# Nanobody replacements against an *Anaerotignum* cofactor biosynthesis protein

The target is the dinitrogenase iron-molybdenum cofactor biosynthesis domain-containing protein from *Anaerotignum*.

Target sequence: MRLALLGGFLVRVAIPTRDGRIESVFSRAEEFTIYDVEIELVKSKVTAPLGGRELGSFLMEEAINVVICGKIRSGTRNIMRVKRVELLYGVTGNADDIMIRYLSGERLGNVDENAFWSNDGEGLE

Starting nanobody, numbered sequentially like the target: QVQLVESGGGLVQAGGSLRLSCAASGYTSSINAMGWFRQAPGKEREGVAAMKLITGATLYADSVKGRFTISRDKGKNTVYLQMDSLKPEDTATYYCAASENYLWFLKYDHWGQGTQVTVSS

A model of the two together, with the target as the first chain:
């Protein structure tokens, strides 16, 4: 609480998981492990089912800011861009270990580089 | 070597709107993200909104979600903060900031001079 008042952002990172490991193919994900991060620390960790929701609805309802995942199709990557969610893909391993590496500043997998500004929906471009 | 200039602050009644602008100039090629922070008298500076410039990924403080929107001009190093449904507790000096860090939600390397936003009841 007090640390958030000192200028941090609360960031929610979602990793599609099965038994604590990243689900290697995003389309097979049935649940996500969601990490609440503040000032380089994981504050909490929950597992939430996709539960028949469309991906876009899941991202909004769970307030997801970052997705870290394995293999993912370009159409699904576009959903992340439209919803303004950061995507790191092509990542493997144990989800908790992935989070430790991420928060240490390690560059994981591939950052989705499809330009935000190629989408004219912002109106101020 | 990076300069950030904020504008758009002012006095507004509760429920009103303001739009802040921040123009980045100088050696901007290494900037990964830009955002807005605020500080009220006697309080610590807090994050308000931030976005990655290439991907458009965004973050908002819980206190401003649904009321504030961060955006940018395509092809320019200008970001905006649209502030709607303003409340007296939004009164603060608002600072534009830019990050060159991979973890763009943690470290901001460049800071503007700030612009005052005052929301009267």
């Amino acid at each position: 609480m007090r640390l958030a008042l000192l200028g941090g952002f609360l960031v929610r990172v979602a990793i599609p998981t099965r038994d604590g490991r990243i689900e290697s193919v995003f389309s097979r994900a049935e649940e996500f492990t969601i990490y609440d991060v503040e000032i380089e620390l994981v504050k909490s960790k929950v597992t939430a089912p996709l539960g028949g929701r469309e991906l876009g609805s899941f991202l909004m309802e769970e307030a997801i800011n970052v997705v870290i995942c394995g293999k993912i199709r370009s159409g699904t990557r576009n959903i992340m861009r439209v919803k303004r969610v950061e995507l790191l893909y092509g990542v493997t391993g144990n989800a908790d270990d992935i989070m430790i590496r991420y928060l240490s500043g390690e560059r994981l997998g591939n950052v989705d580089e499809n330009a935000f500004w190629s989408n004219d929906g912002e109106g101020l471009e | 070597q990076v300069q950030l200039v904020e504008s758009g602050g002012g006095l507004v009644q509760a429920g009103g709107s303001l739009r802040l602008s921040c123009a980045a100039s100088g050696y901007t090629s290494s900037i990964n993200a830009m955002g807005w922070f605020r500080q009220a008298p006697g309080k610590e500076r807090e994050g308000v909104a931030a976005m990655k410039l290439i991907t458009g990924a965004t973050l908002y403080a819980d206190s401003v979600k649904g009321r504030f929107t961060i955006s940018r001009d395509k092809g320019k190093n200008t970001v905006y903060l649209q502030m709607d449904s303003l409340k007296p507790e939004d009164t603060a000096t608002y600072y534009c900031a830019a990050s060159e860090n991979y973890l763009w939600f943690l470290k901001y390397d460049h800071w503007g001079q700030g612009t005052q936003v005052t929301v009267s009841s």

All structures and binding effects here are computational predictions, not experimental measurements.

## Isoleucine in place of Gly56, tryptophan in place of Phe105

In the model, these replacements make the binder stickier toward the target. In CDR2, Gly56 only grazes target Arg84 and Phe116, whereas isoleucine packs against both. In CDR3, Trp105 keeps phenylalanine's contacts with target Val11 and Tyr102. Added nonpolar surface may help at either site. This mutant becomes the current lead.

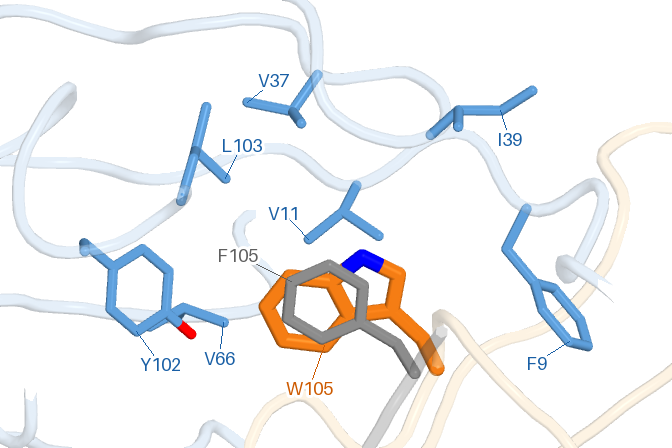
Tryptophan in place of Phe105 near target Val11 and Tyr102, with the old side chain gray, the new one orange and target residues blue. Here and below, any dashes link polar atoms that lie close in one sampled model; the text follows the consensus of the predictions, so the two can differ.

## Tryptophan in place of Thr58, valine in place of Tyr108

This mutant's affinity is estimated to be far below the current lead's. In the lead, Thr58 of CDR2 and Tyr108 of CDR3 form backbone hydrogen bonds with target Arg84 and Leu5, respectively. Different side chains could disturb those pairings, but the mutant has no reliable pose to show it.

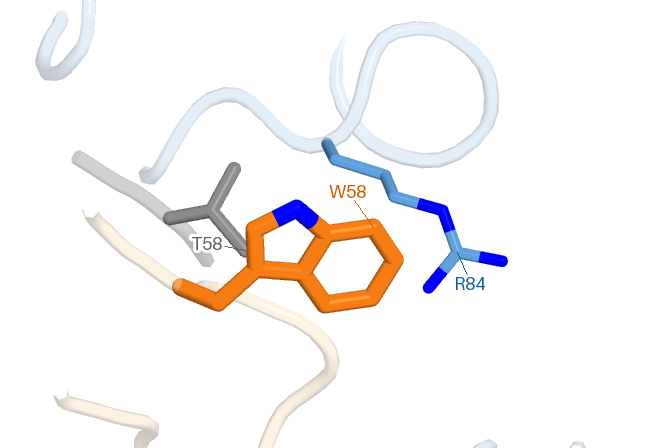
Tryptophan in place of Thr58, with target Arg84.

## Glycine in place of Ile56, histidine in place of Trp105

In silico, this pair should sharply lower affinity. Gly56 trades packing on target Arg84 and Phe116 for a backbone hydrogen bond to Arg84. The binder shifts, and its His105 leaves target Tyr102 while touching Val11, Val66 and Glu86. Binder Lys52 and Ala57 stop packing on Glu86, suggesting a loosened CDR2.

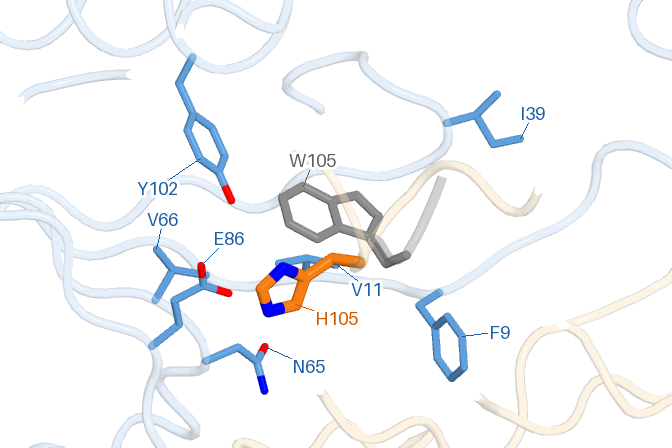
Histidine in place of Trp105 among target Val11, Val66, Glu86 and Tyr102.

## Valine in place of Ile54, phenylalanine in place of Leu59

With these CDR2 replacements, the binder is predicted to bind much less tightly. Ile54 only brushes the target, while Leu59 sits against target Phe9, Val11 and Asn65. A rigid ring may fit poorly there, though no dependable pose emerges to check this.

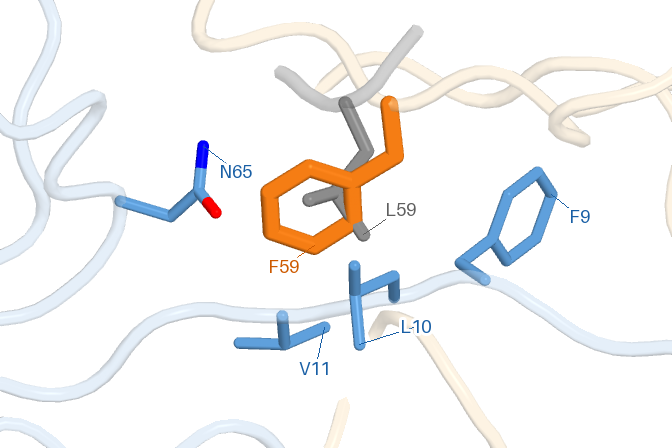
Phenylalanine in place of Leu59 beside target Phe9, Val11 and Asn65.

## Glycine in place of Ile56, leucine in place of Trp105

Carrying this pair, the binder is expected to attach far less firmly. The pose moves, Leu105 keeps target Val11 but loses Tyr102, and Gly56 again offers only a backbone bond to target Arg84. Both glycine mutants fare badly, which suggests that packing at 56 matters, although each also gives up Trp105.

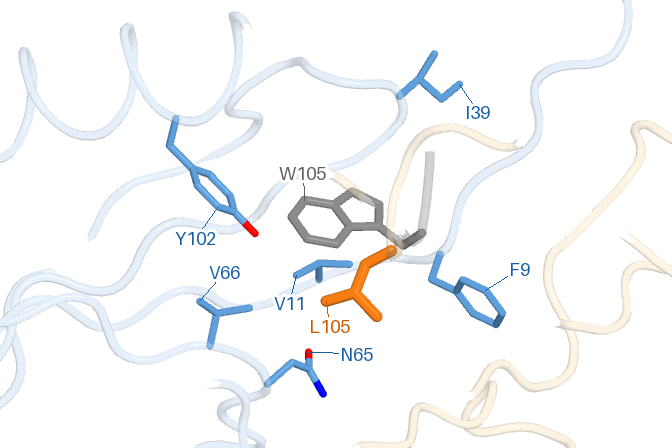
Leucine in place of Trp105 near target Val11 and Tyr102.

## Lysine in place of Leu106, leucine in place of Asp109

These CDR3 replacements leave the modelled binder less sticky. Leu106 packs on target Leu6, Ile39 and Glu40 and pairs its backbone with Gly7. Lysine keeps Ile39 and Glu40, forming a salt bridge with the latter, but loses Leu6 and Gly7. The charge pair apparently does not compensate. Binder position 109 goes from marginal contact to nothing steady.

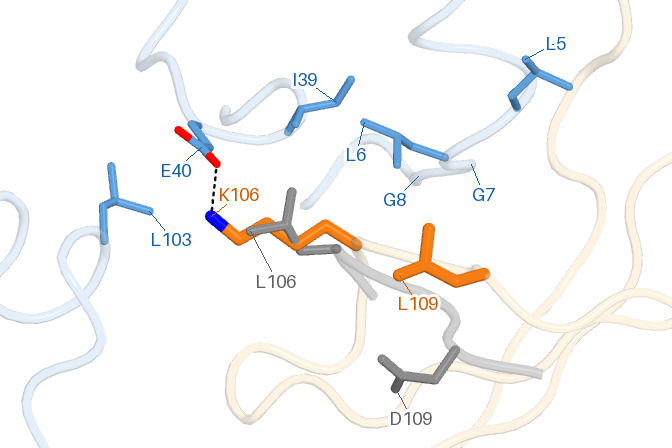
Lysine in place of Leu106 and leucine in place of Asp109, with target Leu6, Gly7, Ile39 and Glu40.

## Leucine in place of Ile56, tyrosine in place of Lys107

Estimated affinity is close to that of the current lead, which stays. Leu56 still packs on target Arg84 and exchanges Phe116 for Glu125, so a similar aliphatic side chain seems acceptable. In CDR3, Lys107 only skims the target, while tyrosine hydrogen-bonds to target Glu40, with no net benefit for the pair.

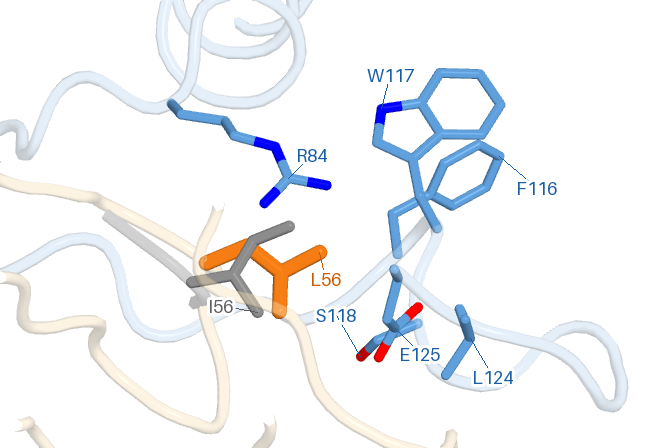
Leucine in place of Ile56 near target Arg84, Phe116 and Glu125.

## Arginine in place of Ala50, phenylalanine in place of Ile56

Computationally, these CDR2 replacements should greatly lower affinity, and the mutant cannot be placed with confidence. Ala50 lies against target Phe9, where a long, charged arginine may not fit. Phenylalanine could also be too bulky for isoleucine's place against target Arg84 and Phe116.

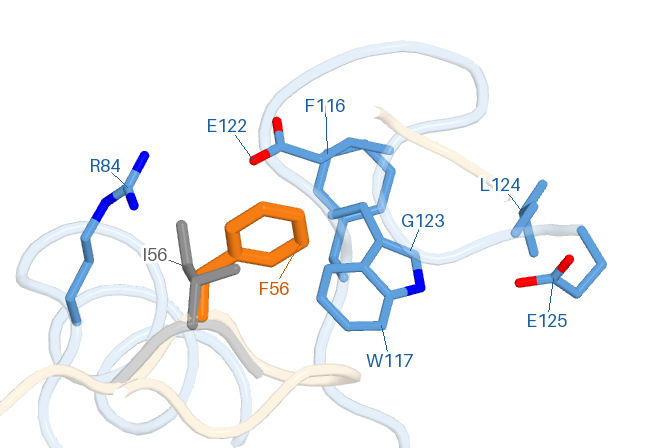
Phenylalanine in place of Ile56, with target Arg84, Phe116 and Trp117.

## Alanine in place of Tyr102, valine in place of Leu103

With both CDR3 side chains shortened, the binder appears in the model to bind less tightly. Binder Tyr102 packs on the target's own Tyr102, Arg107 and Val111, whereas alanine holds no lasting contact. Val103 keeps target Tyr102 but loses target Leu103, and the pose shifts. This patch probably needs side chains with more reach.

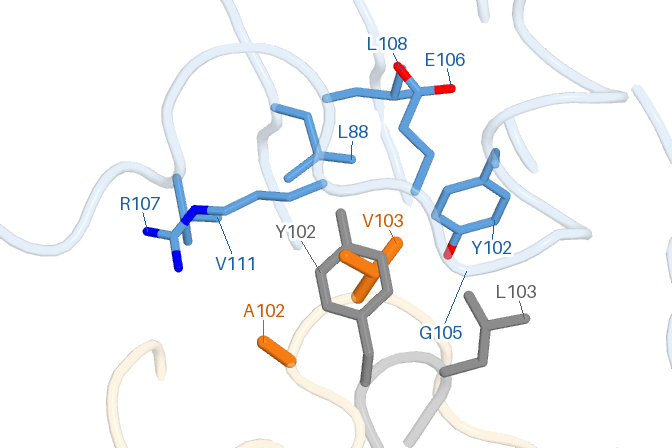
Alanine in place of Tyr102 and valine in place of Leu103, facing target Tyr102, Arg107 and Val111.

## Methionine in place of Ala57, glutamate in place of Asp109

This mutant is predicted to attach much less firmly. Ala57 rests on target Glu86, and methionine extends the contact to Arg84 and Val85. However, binder Thr58 loses its backbone bond with Arg84, and binder Lys52 no longer packs on Glu86. The added bulk may displace these neighbors. Glu109 finds no stable partner.

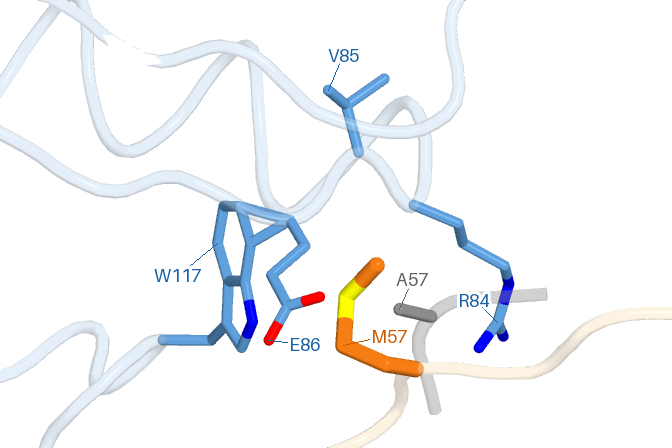
Methionine in place of Ala57 along target Arg84, Val85 and Glu86.

## Phenylalanine in place of Leu53, lysine in place of Leu103

In the calculation, these replacements make the binder less sticky. Phe53 in CDR2 just reaches target Glu125, where leucine had no steady contact. Lys103 abandons target Tyr102 and Leu103 for a salt bridge with Glu40, and binder Tyr102 loses target Arg107. As at position 106, a charge pair seems a poor substitute for nonpolar packing.

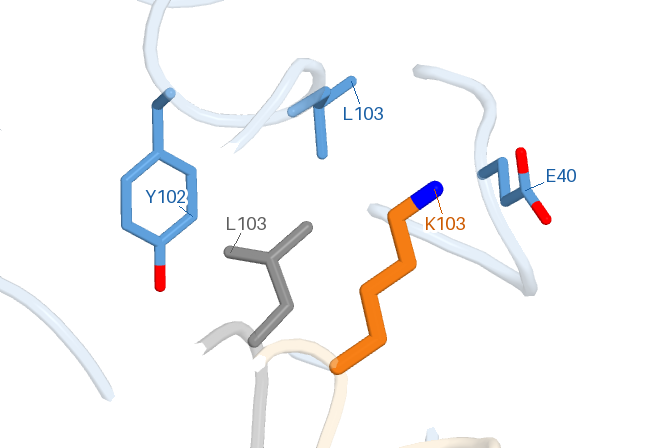
Lysine in place of Leu103, with target Glu40, Tyr102 and Leu103.

## Tyrosine in place of Leu59, phenylalanine in place of Trp104

Affinity is estimated to fall far below the current lead's, with no trustworthy pose. Tyrosine again puts a ring where leucine meets target Phe9, Val11 and Asn65. In CDR3, phenylalanine lacks the indole NH that lets Trp104 hydrogen-bond to target Glu86. Either replacement could be responsible.

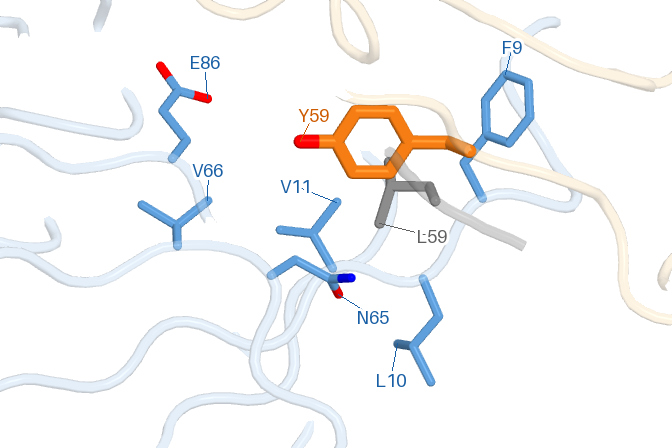
Tyrosine in place of Leu59 near target Phe9, Val11 and Asn65.

## Proline in place of Leu106, glycine in place of Tyr108

In silico, this pair should weaken binding severely. The original residues make backbone bonds with target Gly7 and Leu5, and neither new one stays in contact. The pose changes, and binder Trp104 loses its bond to target Glu86. Proline lacks a backbone NH and glycine adds flexibility, so both could unsettle CDR3.

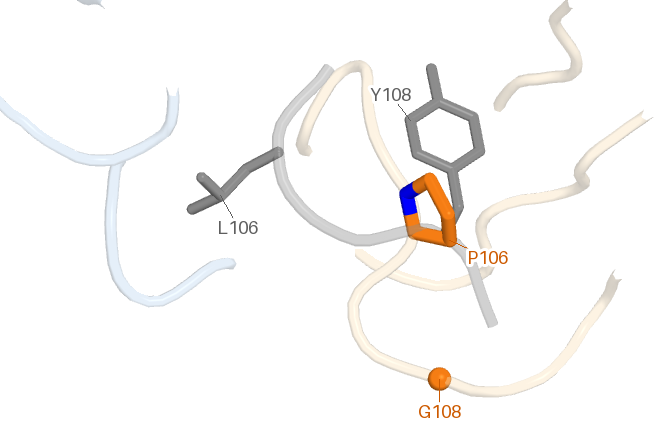
Proline in place of Leu106 and glycine in place of Tyr108, with the old binder laid onto the new pose and no target residue close enough to draw.

## Glutamate in place of Ala57, tryptophan in place of Asp109

With these replacements, predicted binding is much less tight and the pose is unresolved. Glutamate would put negative charge and extra bulk where alanine meets target Glu86, plausibly causing repulsion. Asp109 hardly touches the target, so its contacts say little about tryptophan's effect.

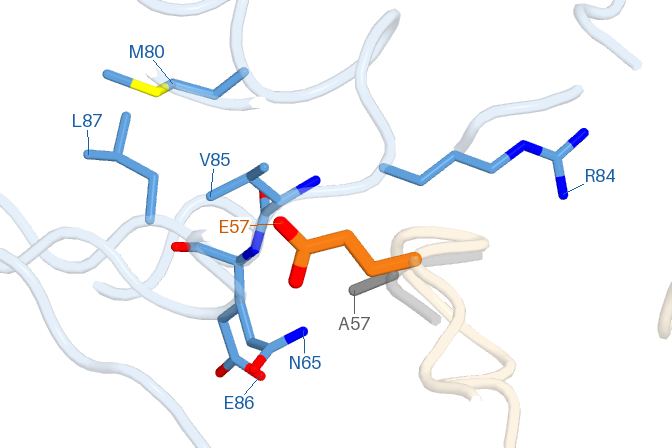
Glutamate in place of Ala57, laid onto the earlier design's pose, beside target Arg84, Val85 and Glu86.

## Histidine in place of Trp104, threonine in place of Leu106

Carrying this pair, the binder is expected to attach less firmly. In a shifted pose, His104 gives up the bond to target Glu86, packs on Glu40, Tyr102 and Leu103, and hydrogen-bonds to that leucine's backbone. Binder Leu103 loses its packing there, and Thr106 only grazes target Ile39 and Glu40. Losing both leucines' contacts may outweigh the gains.

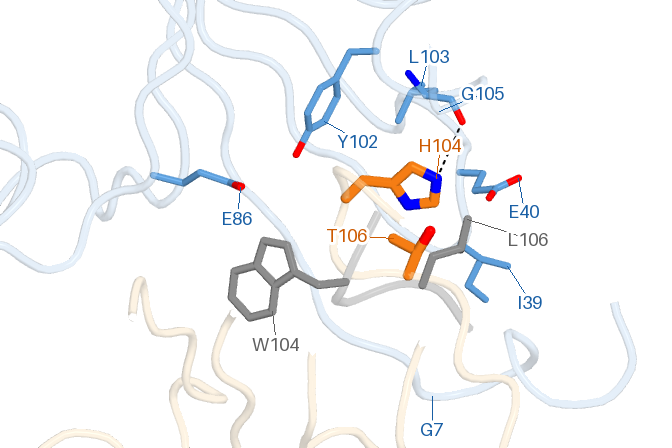
Histidine in place of Trp104 and threonine in place of Leu106, among target Ile39, Glu40, Glu86, Tyr102 and Leu103.

## Valine in place of Ala50, histidine in place of Trp105

In the model, these replacements make the binder stickier. Val50 keeps alanine's contact with target Phe9 and may fill the space better. His105 retains target Val11, loses Tyr102 and hydrogen-bonds to the backbone of Ile39. Binder Thr55 gains a bond to target Glu86 as Trp104 loses its own, and binder Ile54 and Ile56 engage target Arg81.

Histidine fared badly alongside Gly56 and Ala50, so its value appears to depend on context, and neither replacement can take sole credit. This mutant becomes the current lead.

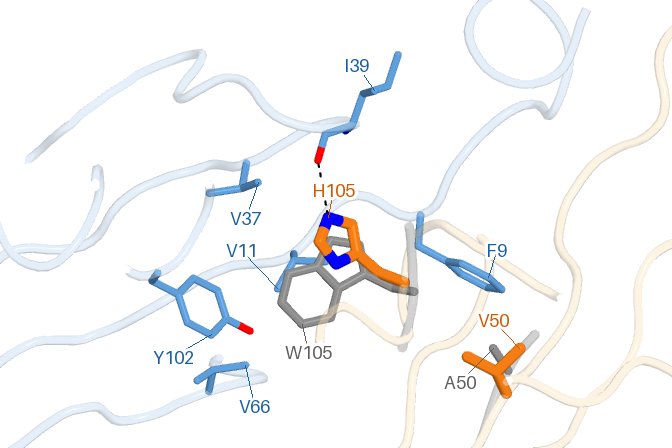
Valine in place of Ala50 and histidine in place of Trp105, with target Phe9, Val11 and Ile39.

## Asparagine in place of Leu59, tyrosine in place of Leu106

This mutant's estimated affinity is far lower than the current lead's, and no convincing pose is found. Asparagine brings a polar amide to target Phe9 and Val11, while tyrosine puts a ring where leucine packs on target Ile39 and Glu40. Both sites seem to prefer leucine's shape and nonpolar character.

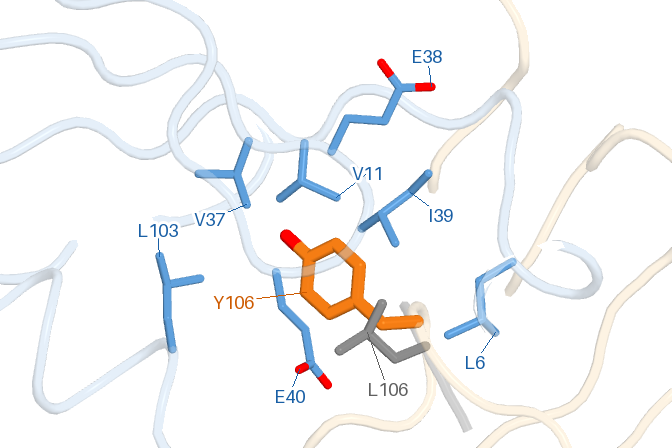
Tyrosine in place of Leu106 near target Ile39 and Glu40.

## The final design and what the predictions favor

The best design carries valine in place of Ala50, isoleucine in place of Gly56 and histidine in place of Phe105. Its interface is confidently modelled, and its predicted binding is far stronger than the starting nanobody's.

Final sequence: QVQLVESGGGLVQAGGSLRLSCAASGYTSSINAMGWFRQAPGKEREGVAVMKLITIATLYADSVKGRFTISRDKGKNTVYLQMDSLKPEDTATYYCAASENYLWHLKYDHWGQGTQVTVSS

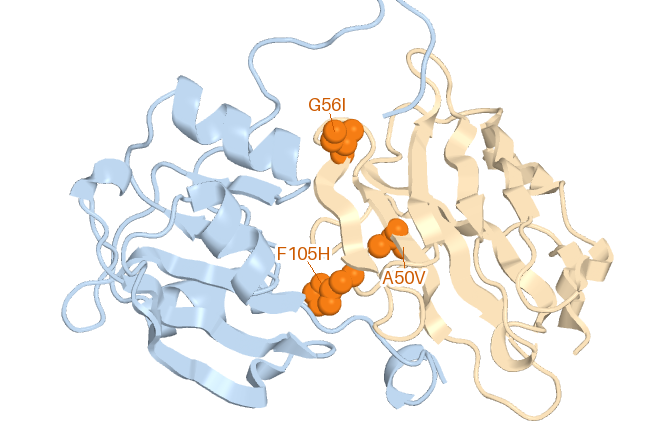
The final complex, with the target pale blue, the binder pale orange and side chains that differ from the start as orange spheres.

Replacements came in pairs, so preferences at single positions are inferences. The predictions favor nonpolar cover for target Phe9 from binder Phe37, Val50 and Leu59. Along target Arg84 to Glu86, they favor an aliphatic side chain at binder position 56, a small Ala57, the backbone bond from Thr58, and Lys52 and Thr55 as polar partners for Glu86.

In CDR3, they favor a large aromatic at 102 and leucine at 103 against the patch around target Tyr102. Position 105 suits a ring against target Val11, with histidine favored in the company of Val50 and Ile56, and 106 suits leucine against target Ile39 and Glu40.

The predictions argue against glycine at binder position 56, long or charged side chains at 50 and 57, rings or polar groups at 59, and disturbing the backbone at 106 and 108. They also discourage trading either CDR3 leucine for a salt bridge to target Glu40.